The target is the phage gp6-like head-tail connector protein from Brucellaceae.

Target sequence: MSLSRRRASTVAVDLDRLKRHLRIEFDDEDTELEGYLAAAQGSALRYMNRDTVPAGAEAEVDAAVLLIAGDLYENRERQSTAELFENRSARWLLDPYRLLRI

Starting nanobody, numbered sequentially along the chain: EVQLVESGGGVVQPGGSLRLSCAASGFTSDIYMMYWYRQAAGIERELIASINSRDIIYYVDSVKGRFTISRDNSENTMYLQMNSLRAEDTGLYYCASLELDRDGGVSINPYWGQGTLVTVSS

All structures and binding effects described here are computed predictions, not experimental measurements.

## Round 1: I56Y and V106R

Binder I56, in CDR2, rests against target G56. Binder V106, in CDR3, lies against target A63, L66 and L67, and its backbone hydrogen-bonds to target H21. With I56Y and V106R together, computed binding goes down, and the starting design is kept.

The variant cannot be placed reliably on the target. A long, charged arginine plausibly suits the nonpolar patch poorly, but the bulky tyrosine may also contribute.

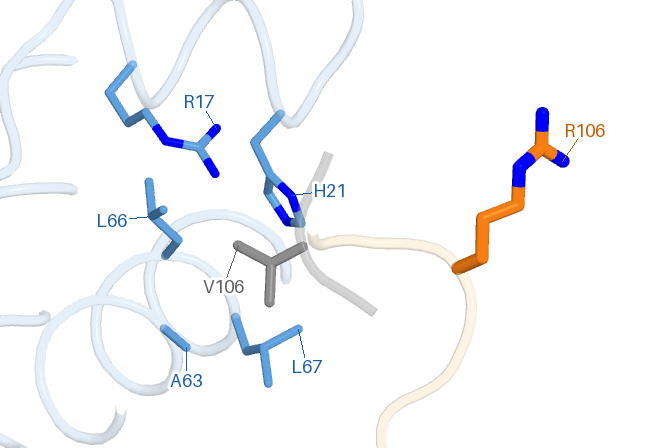
V106R is overlaid on the earlier pose, with the old side chain gray, the new one orange, and target R17, H21, A63, L66 and L67 blue. Each close-up shows one of several predicted models, with close polar atoms joined by dashes; some don't hold up in repeat predictions, and the text doesn't count them.

## Round 2: L100I

The substitution L100I alters a CDR3 leucine that touches A59 and A63 on a target helix. Computed binding goes up, making this the best design so far.

The isoleucine meets target E60 and L93 instead, and binder R54 gains a salt bridge to target E58. Isoleucine is the same size as leucine but branches nearer the backbone, so the gain probably comes from a better match of shape.

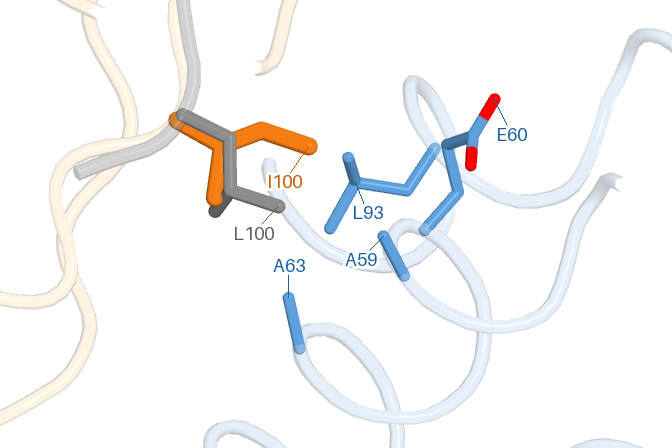
L100I is shown with target A59, E60, A63 and L93.

## Round 3: R54G

R54G removes the CDR2 side chain that now pairs with target E58. Computed binding is essentially unchanged, and the arginine stays.

Glycine makes no lasting contact with the target. The salt bridge therefore seems to be worth little, as is common when water competes for both charges.

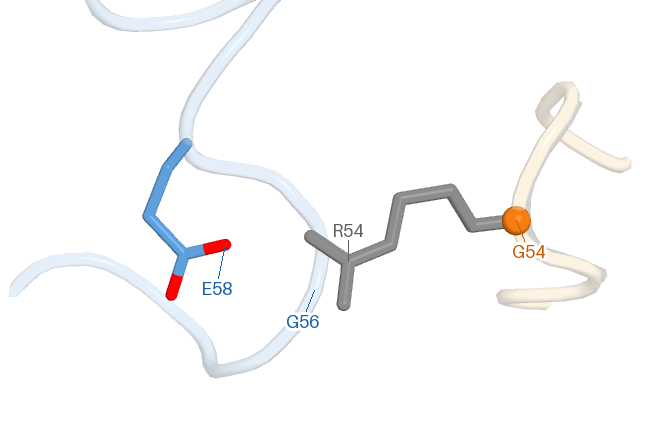
R54G appears beside target G56 and E58.

## Round 4: Y35H and Y58F

Binder Y35, in CDR1, hydrogen-bonds to the backbone of target W92, and both it and binder Y58, in CDR2, lean on target P96. The pair Y35H and Y58F leaves computed binding about level and is not adopted.

Phenylalanine keeps the proline contact, whereas histidine only grazes it and lacks the hydrogen bond. Unless the two effects cancel, neither tyrosine hydroxyl appears essential.

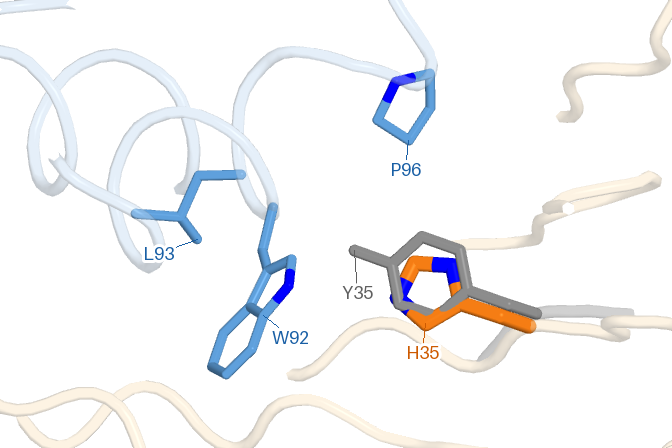
Y35H is shown with target W92, L93 and P96.

## Round 5: L98W and I108L

In CDR3, L98 sits against target W92 and L93, and I108 against target S89 and L93. When L98W and I108L are made together, computed binding goes down, so both are set aside.

The tryptophan touches target S89, W92 and L93, while the new leucine trades its predecessor's packing for a backbone hydrogen bond to target S89. CDR3 gains contacts with target R17 and A59, but binder M33 loses target L93 and P96, and binder Y35 loses its hydrogen bond. The large ring may displace its neighbours, although neither substitution is tested alone.

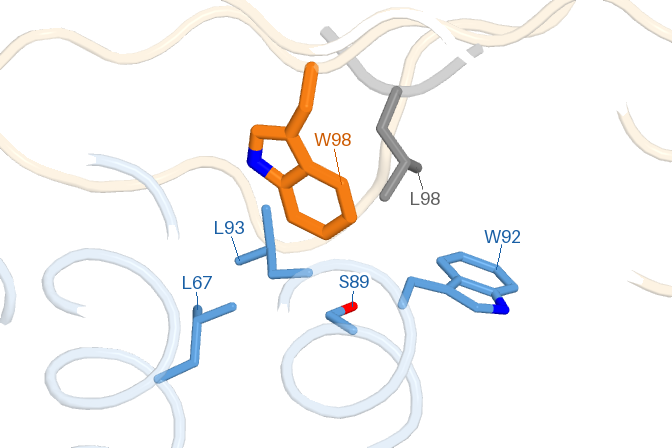
L98W is drawn among target L67, S89, W92 and L93.

## Round 6: R54K

R54K offers target E58 a different positive partner in place of the binder's arginine. Computed binding holds steady, and the best design so far stays as it is.

The lysine forms no salt bridge and only brushes target G56. As with glycine, losing the charge pair seems to cost little.

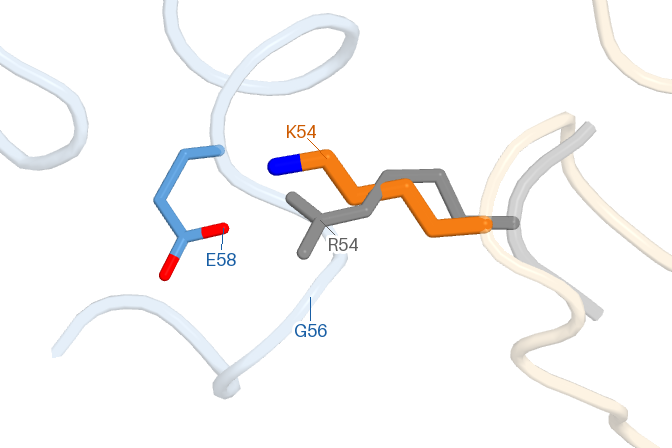
R54K is shown near target G56 and E58.

## Round 7: R102E

Binder R102, in CDR3, lies close to another positive residue, target R17. R102E reverses its charge. There is no appreciable change in computed binding, and the substitution is not kept.

The glutamate does form a salt bridge with target R17. The cost of stripping water from the charges may offset the attraction, so a better-looking charge pattern need not bring a gain.

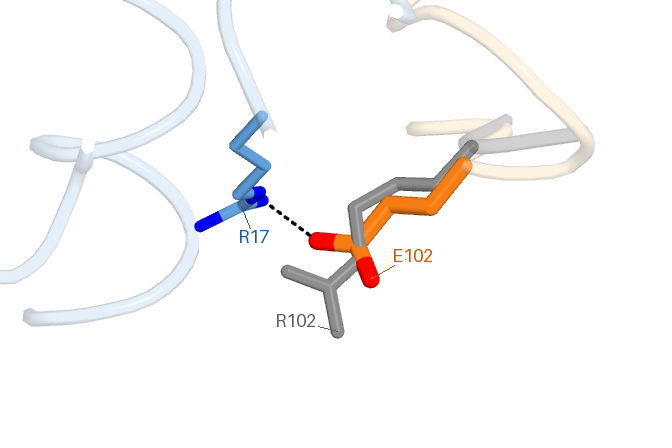
R102E appears next to target R17.

## Round 8: S50M and Y58G

The CDR2 residues S50 and Y58 both contact target P96. S50M lengthens one side chain and Y58G removes the other. Computed binding drops, and the pair is discarded.

Methionine reaches target P96 and Y97, but glycine holds no stable contact. The binder shifts, losing the packing of its L47 against target D95 and of its N52 against target E60. Aromatic rings stack well on proline, so the missing ring is a plausible cause, as is crowding by methionine.

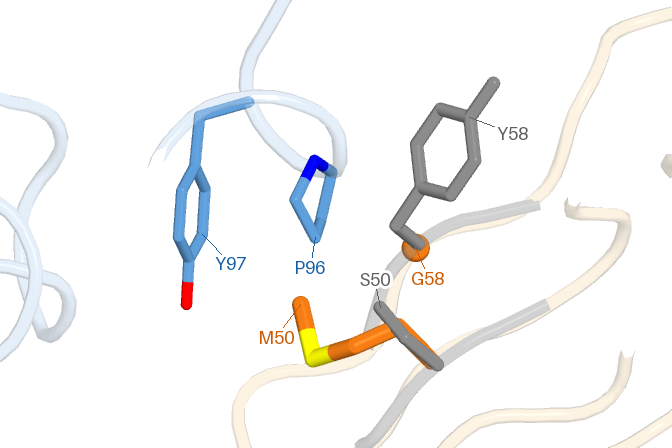
S50M and Y58G are shown with target P96 and Y97.

## Round 9: R54H and I100S

R54H replaces the binder's partner for target E58, while I100S puts a small polar residue where isoleucine meets target E60 and L93. Computed binding goes down sharply, and neither is retained.

No dependable bound arrangement emerges. Since binder position 54 tolerates glycine and lysine, suspicion falls on the loss of nonpolar bulk at position 100, though histidine is not ruled out.

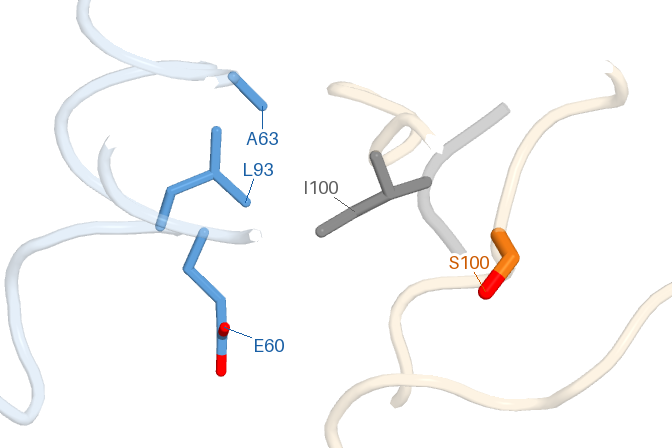
I100S is overlaid on the earlier pose beside target E60, A63 and L93.

## Round 10: R54Y and I108Y

R54Y and I108Y place tyrosines where the binder pairs with target E58 and nestles against target S89 and L93, respectively. The result is a large fall in computed binding, and the variant is dropped.

Its position on the target is uncertain, so new contacts cannot be assigned. Given the tolerance seen at binder position 54, a reasonable inference is that tyrosine is too large for the space at 108.

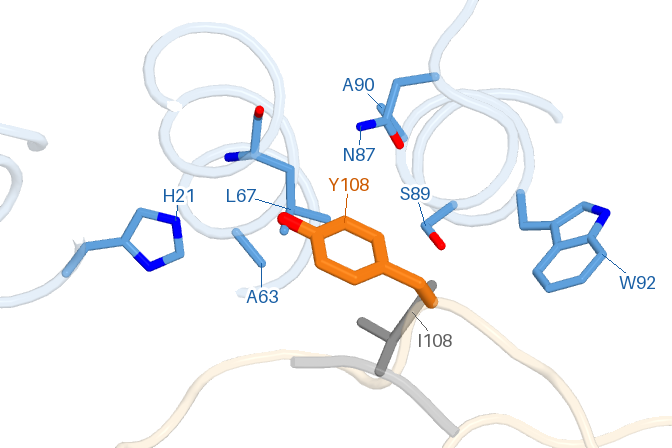
I108Y is superimposed on the earlier pose among target H21, A63, L67, N87, S89, A90 and W92.

## Round 11: R54E and I56S

In CDR2, R54E reverses the charge facing target E58, and I56S shortens the side chain resting on target G56. Computed binding goes down, leaving the best design so far unchanged.

The glutamate only skims target R5 and G56, and the serine has faint contact with target A55, G56 and Y97. Either charge repulsion or reduced packing against this target loop could account for the loss.

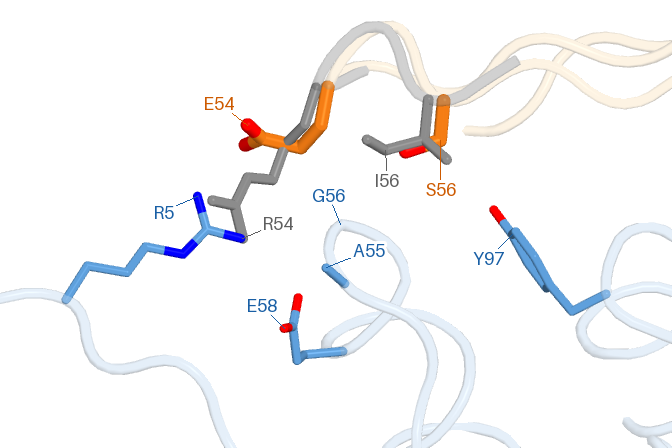
I56S and R54E are shown with target R5, A55, G56, E58 and Y97.

## Round 12: Y35H and V106A

Y35H again alters the binder tyrosine at target W92 and P96, now together with V106A, which trims the valine lying on target A63, L66 and L67. Computed binding declines, and both original residues stay.

The histidine touches its target neighbours only lightly. Alanine keeps the backbone hydrogen bond to target H21 and still meets A63 and L66, but not L67. Because Y35H is tolerated in round 4, the smaller nonpolar surface at binder position 106 is the likelier cause.

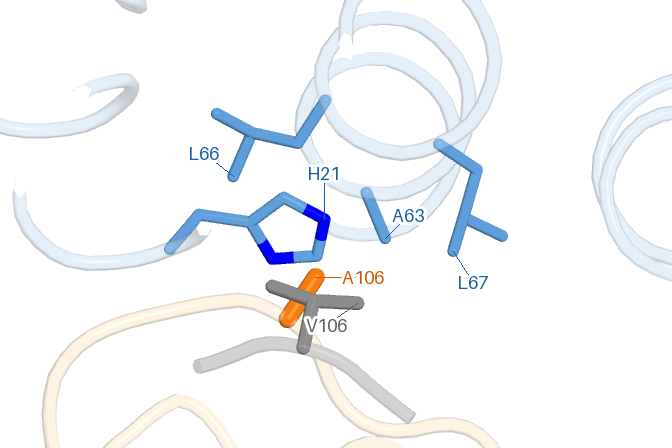
V106A is drawn with target H21, A63, L66 and L67.

## Round 13: M33L and G105T

Binder M33, in CDR1, spans target E60, L93, P96 and Y97, whereas binder G105, in CDR3, hardly reaches target H21. With M33L and G105T, computed binding goes up. Both join L100I in the best design so far.

Leucine retains only the contact with target E60. Threonine presses against target H21 and hydrogen-bonds to its backbone and to target R23. Nearby, the backbones of binder R102 and G104 gain hydrogen bonds to target R17, and R102 pairs with target D62. Better seating of CDR3 is the probable explanation.

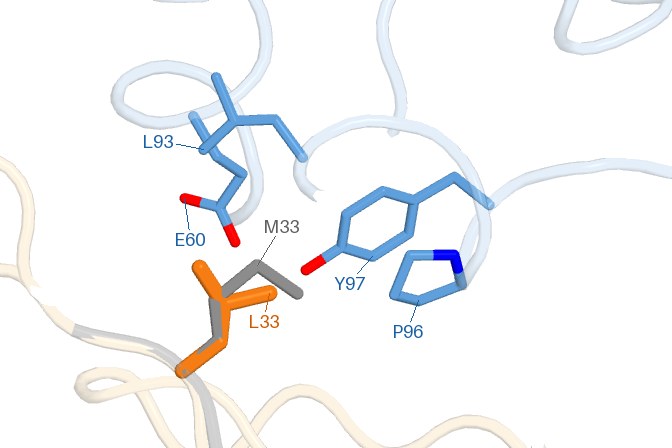
M33L is shown with target E60, L93, P96 and Y97.

## Round 14: L33M

L33M restores methionine where the binder's leucine touches target E60. Computed binding stays about the same, so leucine is carried forward.

Methionine recovers target L93, P96 and Y97 without evident benefit. This reversal separates the previous pair: the choice at position 33 matters little, which points to G105T as the source of that gain.

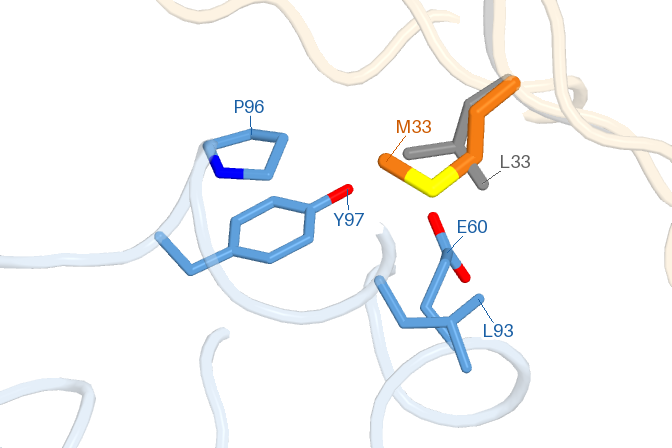
L33M appears with target E60, L93, P96 and Y97.

## Round 15: R102F and T105S

Binder R102 has a salt bridge to target D62 and a backbone hydrogen bond to target R17, while binder T105 engages target H21 and R23. R102F and T105S send computed binding up, and the variant becomes the best design so far.

Phenylalanine preserves the backbone bond and lies across target A59, D62, A63 and L66. Serine keeps only the hydrogen bond to the backbone of target H21. Binder I31 and V106 lose touch with target A59 and L67, respectively. The small alanines on the target helix leave room for a flat ring, and covering them probably outweighs these losses, although serine may share the credit.

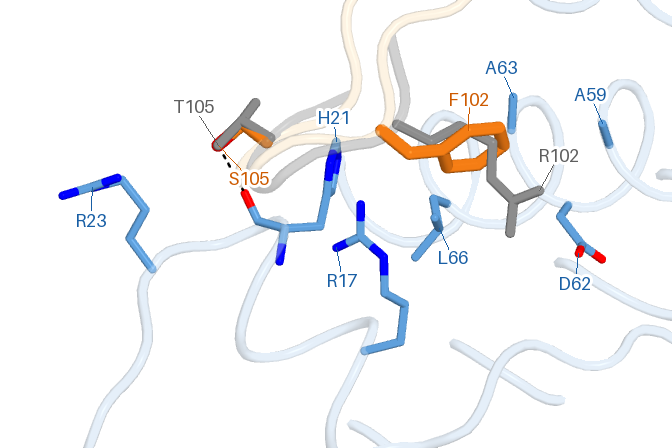
R102F and T105S are shown with target R17, H21, R23, A59, D62, A63 and L66.

## Round 16: I100K and P110D

Binder I100 now contacts target E60, A63 and L93, and binder P110 rests on target W92. I100K and P110D make both CDR3 positions charged. Computed binding falls steeply, and neither is adopted.

Neither new residue maintains a target contact. The binder moves, and its F102 loses target R17, A59 and D62. Burying charges on this largely nonpolar surface is probably too costly, and removing proline may also loosen the loop.

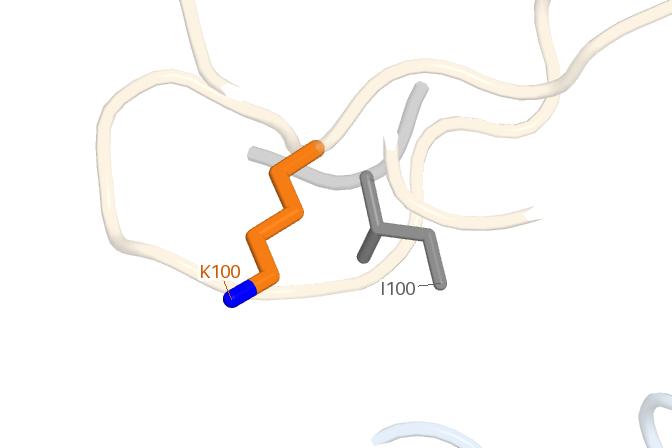
I100K is shown with the old binder laid onto the new pose and no target residue near enough to draw.

## Round 17: Y58F and F102V

Y58F removes the hydroxyl from the binder ring at target P96, and F102V shrinks the residue covering target A59, D62, A63 and L66. Computed binding goes down, so the pair is not kept.

Binder F58 still meets the proline. The valine keeps the backbone bond to target R17 but none of the ring's packing, while binder I31 and V106 regain target A59 and L67. Since Y58F is tolerated in round 4, the result supports a role for the ring at position 102.

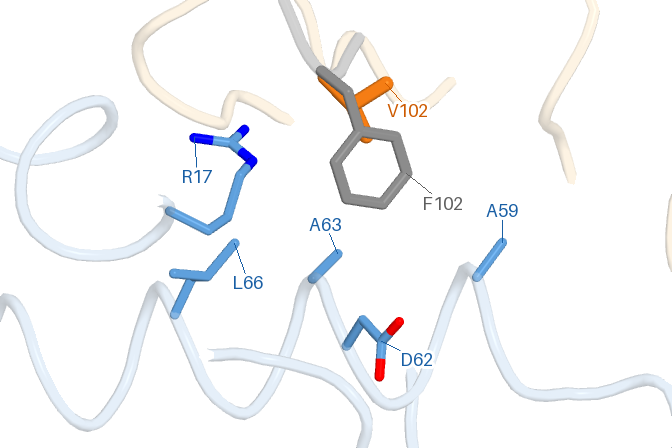
F102V is drawn with target R17, A59, D62, A63 and L66.

## Round 18: I100L and S105R

I100L returns leucine to the binder site touching target E60, A63 and L93, and S105R replaces the serine bonded to the backbone of target H21. Computed binding decreases, and both substitutions are left out.

Leucine contacts only target L93. Arginine lies against target H21 and forms a salt bridge with target E74, but lacks serine's hydrogen bond. Round 2 suggests that leucine explains at least part of the decrease, while the arginine's effect remains unresolved.

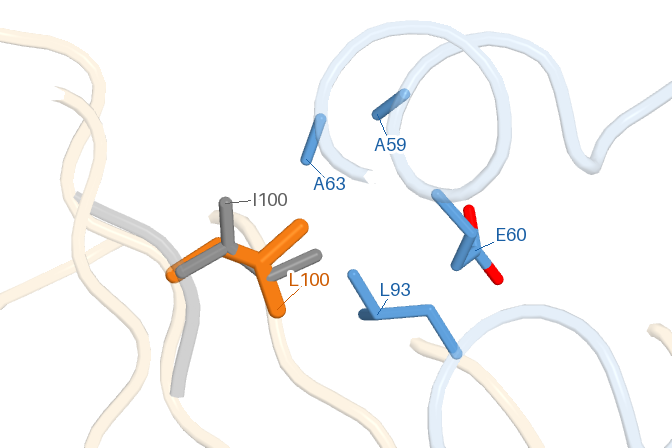
I100L is shown beside target A59, E60, A63 and L93.

## The final design and what the target favors

The best design overall is that of round 15, which differs from the start by M33L, L100I, R102F and G105S. Its computed binding is far above the starting design's, and its interface is predicted with moderate confidence.

Final sequence: EVQLVESGGGVVQPGGSLRLSCAASGFTSDIYLMYWYRQAAGIERELIASINSRDIIYYVDSVKGRFTISRDNSENTMYLQMNSLRAEDTGLYYCASLEIDFDGSVSINPYWGQGTLVTVSS

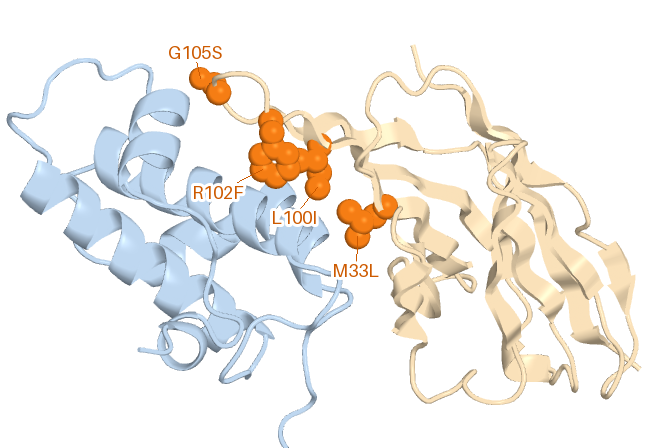
The final complex has the target in pale blue, the binder in pale orange, and side chains that differ from the start as orange spheres.

The predictions favor a CDR3 that lays well-fitted nonpolar side chains over target A59, A63, L66, L67, W92 and L93. In the binder, isoleucine at 100 has the most direct support. Paired substitutions also argue for phenylalanine at 102 and for keeping L98, V106, I108 and P110. At binder position 105, the favored residue is a small one with a hydroxyl, serine or threonine, which bonds to target H21 while the neighbouring backbone engages target R17.

Outside CDR3, the favored designs surround target P96 with binder Y35, L47, a small S50 and an aromatic ring at 58. They keep binder I56 against target G56, and binder N52, which is never varied, hydrogen-bonds to target G56, E60 and Y97. Position 33 of the binder accepts leucine or methionine.

Salt bridges from binder positions 54 and 102 add little to predicted binding. The predictions disfavor variants that put charged or small polar residues at the nonpolar CDR3 contacts, shrink the side chains at 102 or 106, or bring large rings to 98 or 108, although each of these warnings rests on substitutions made in pairs.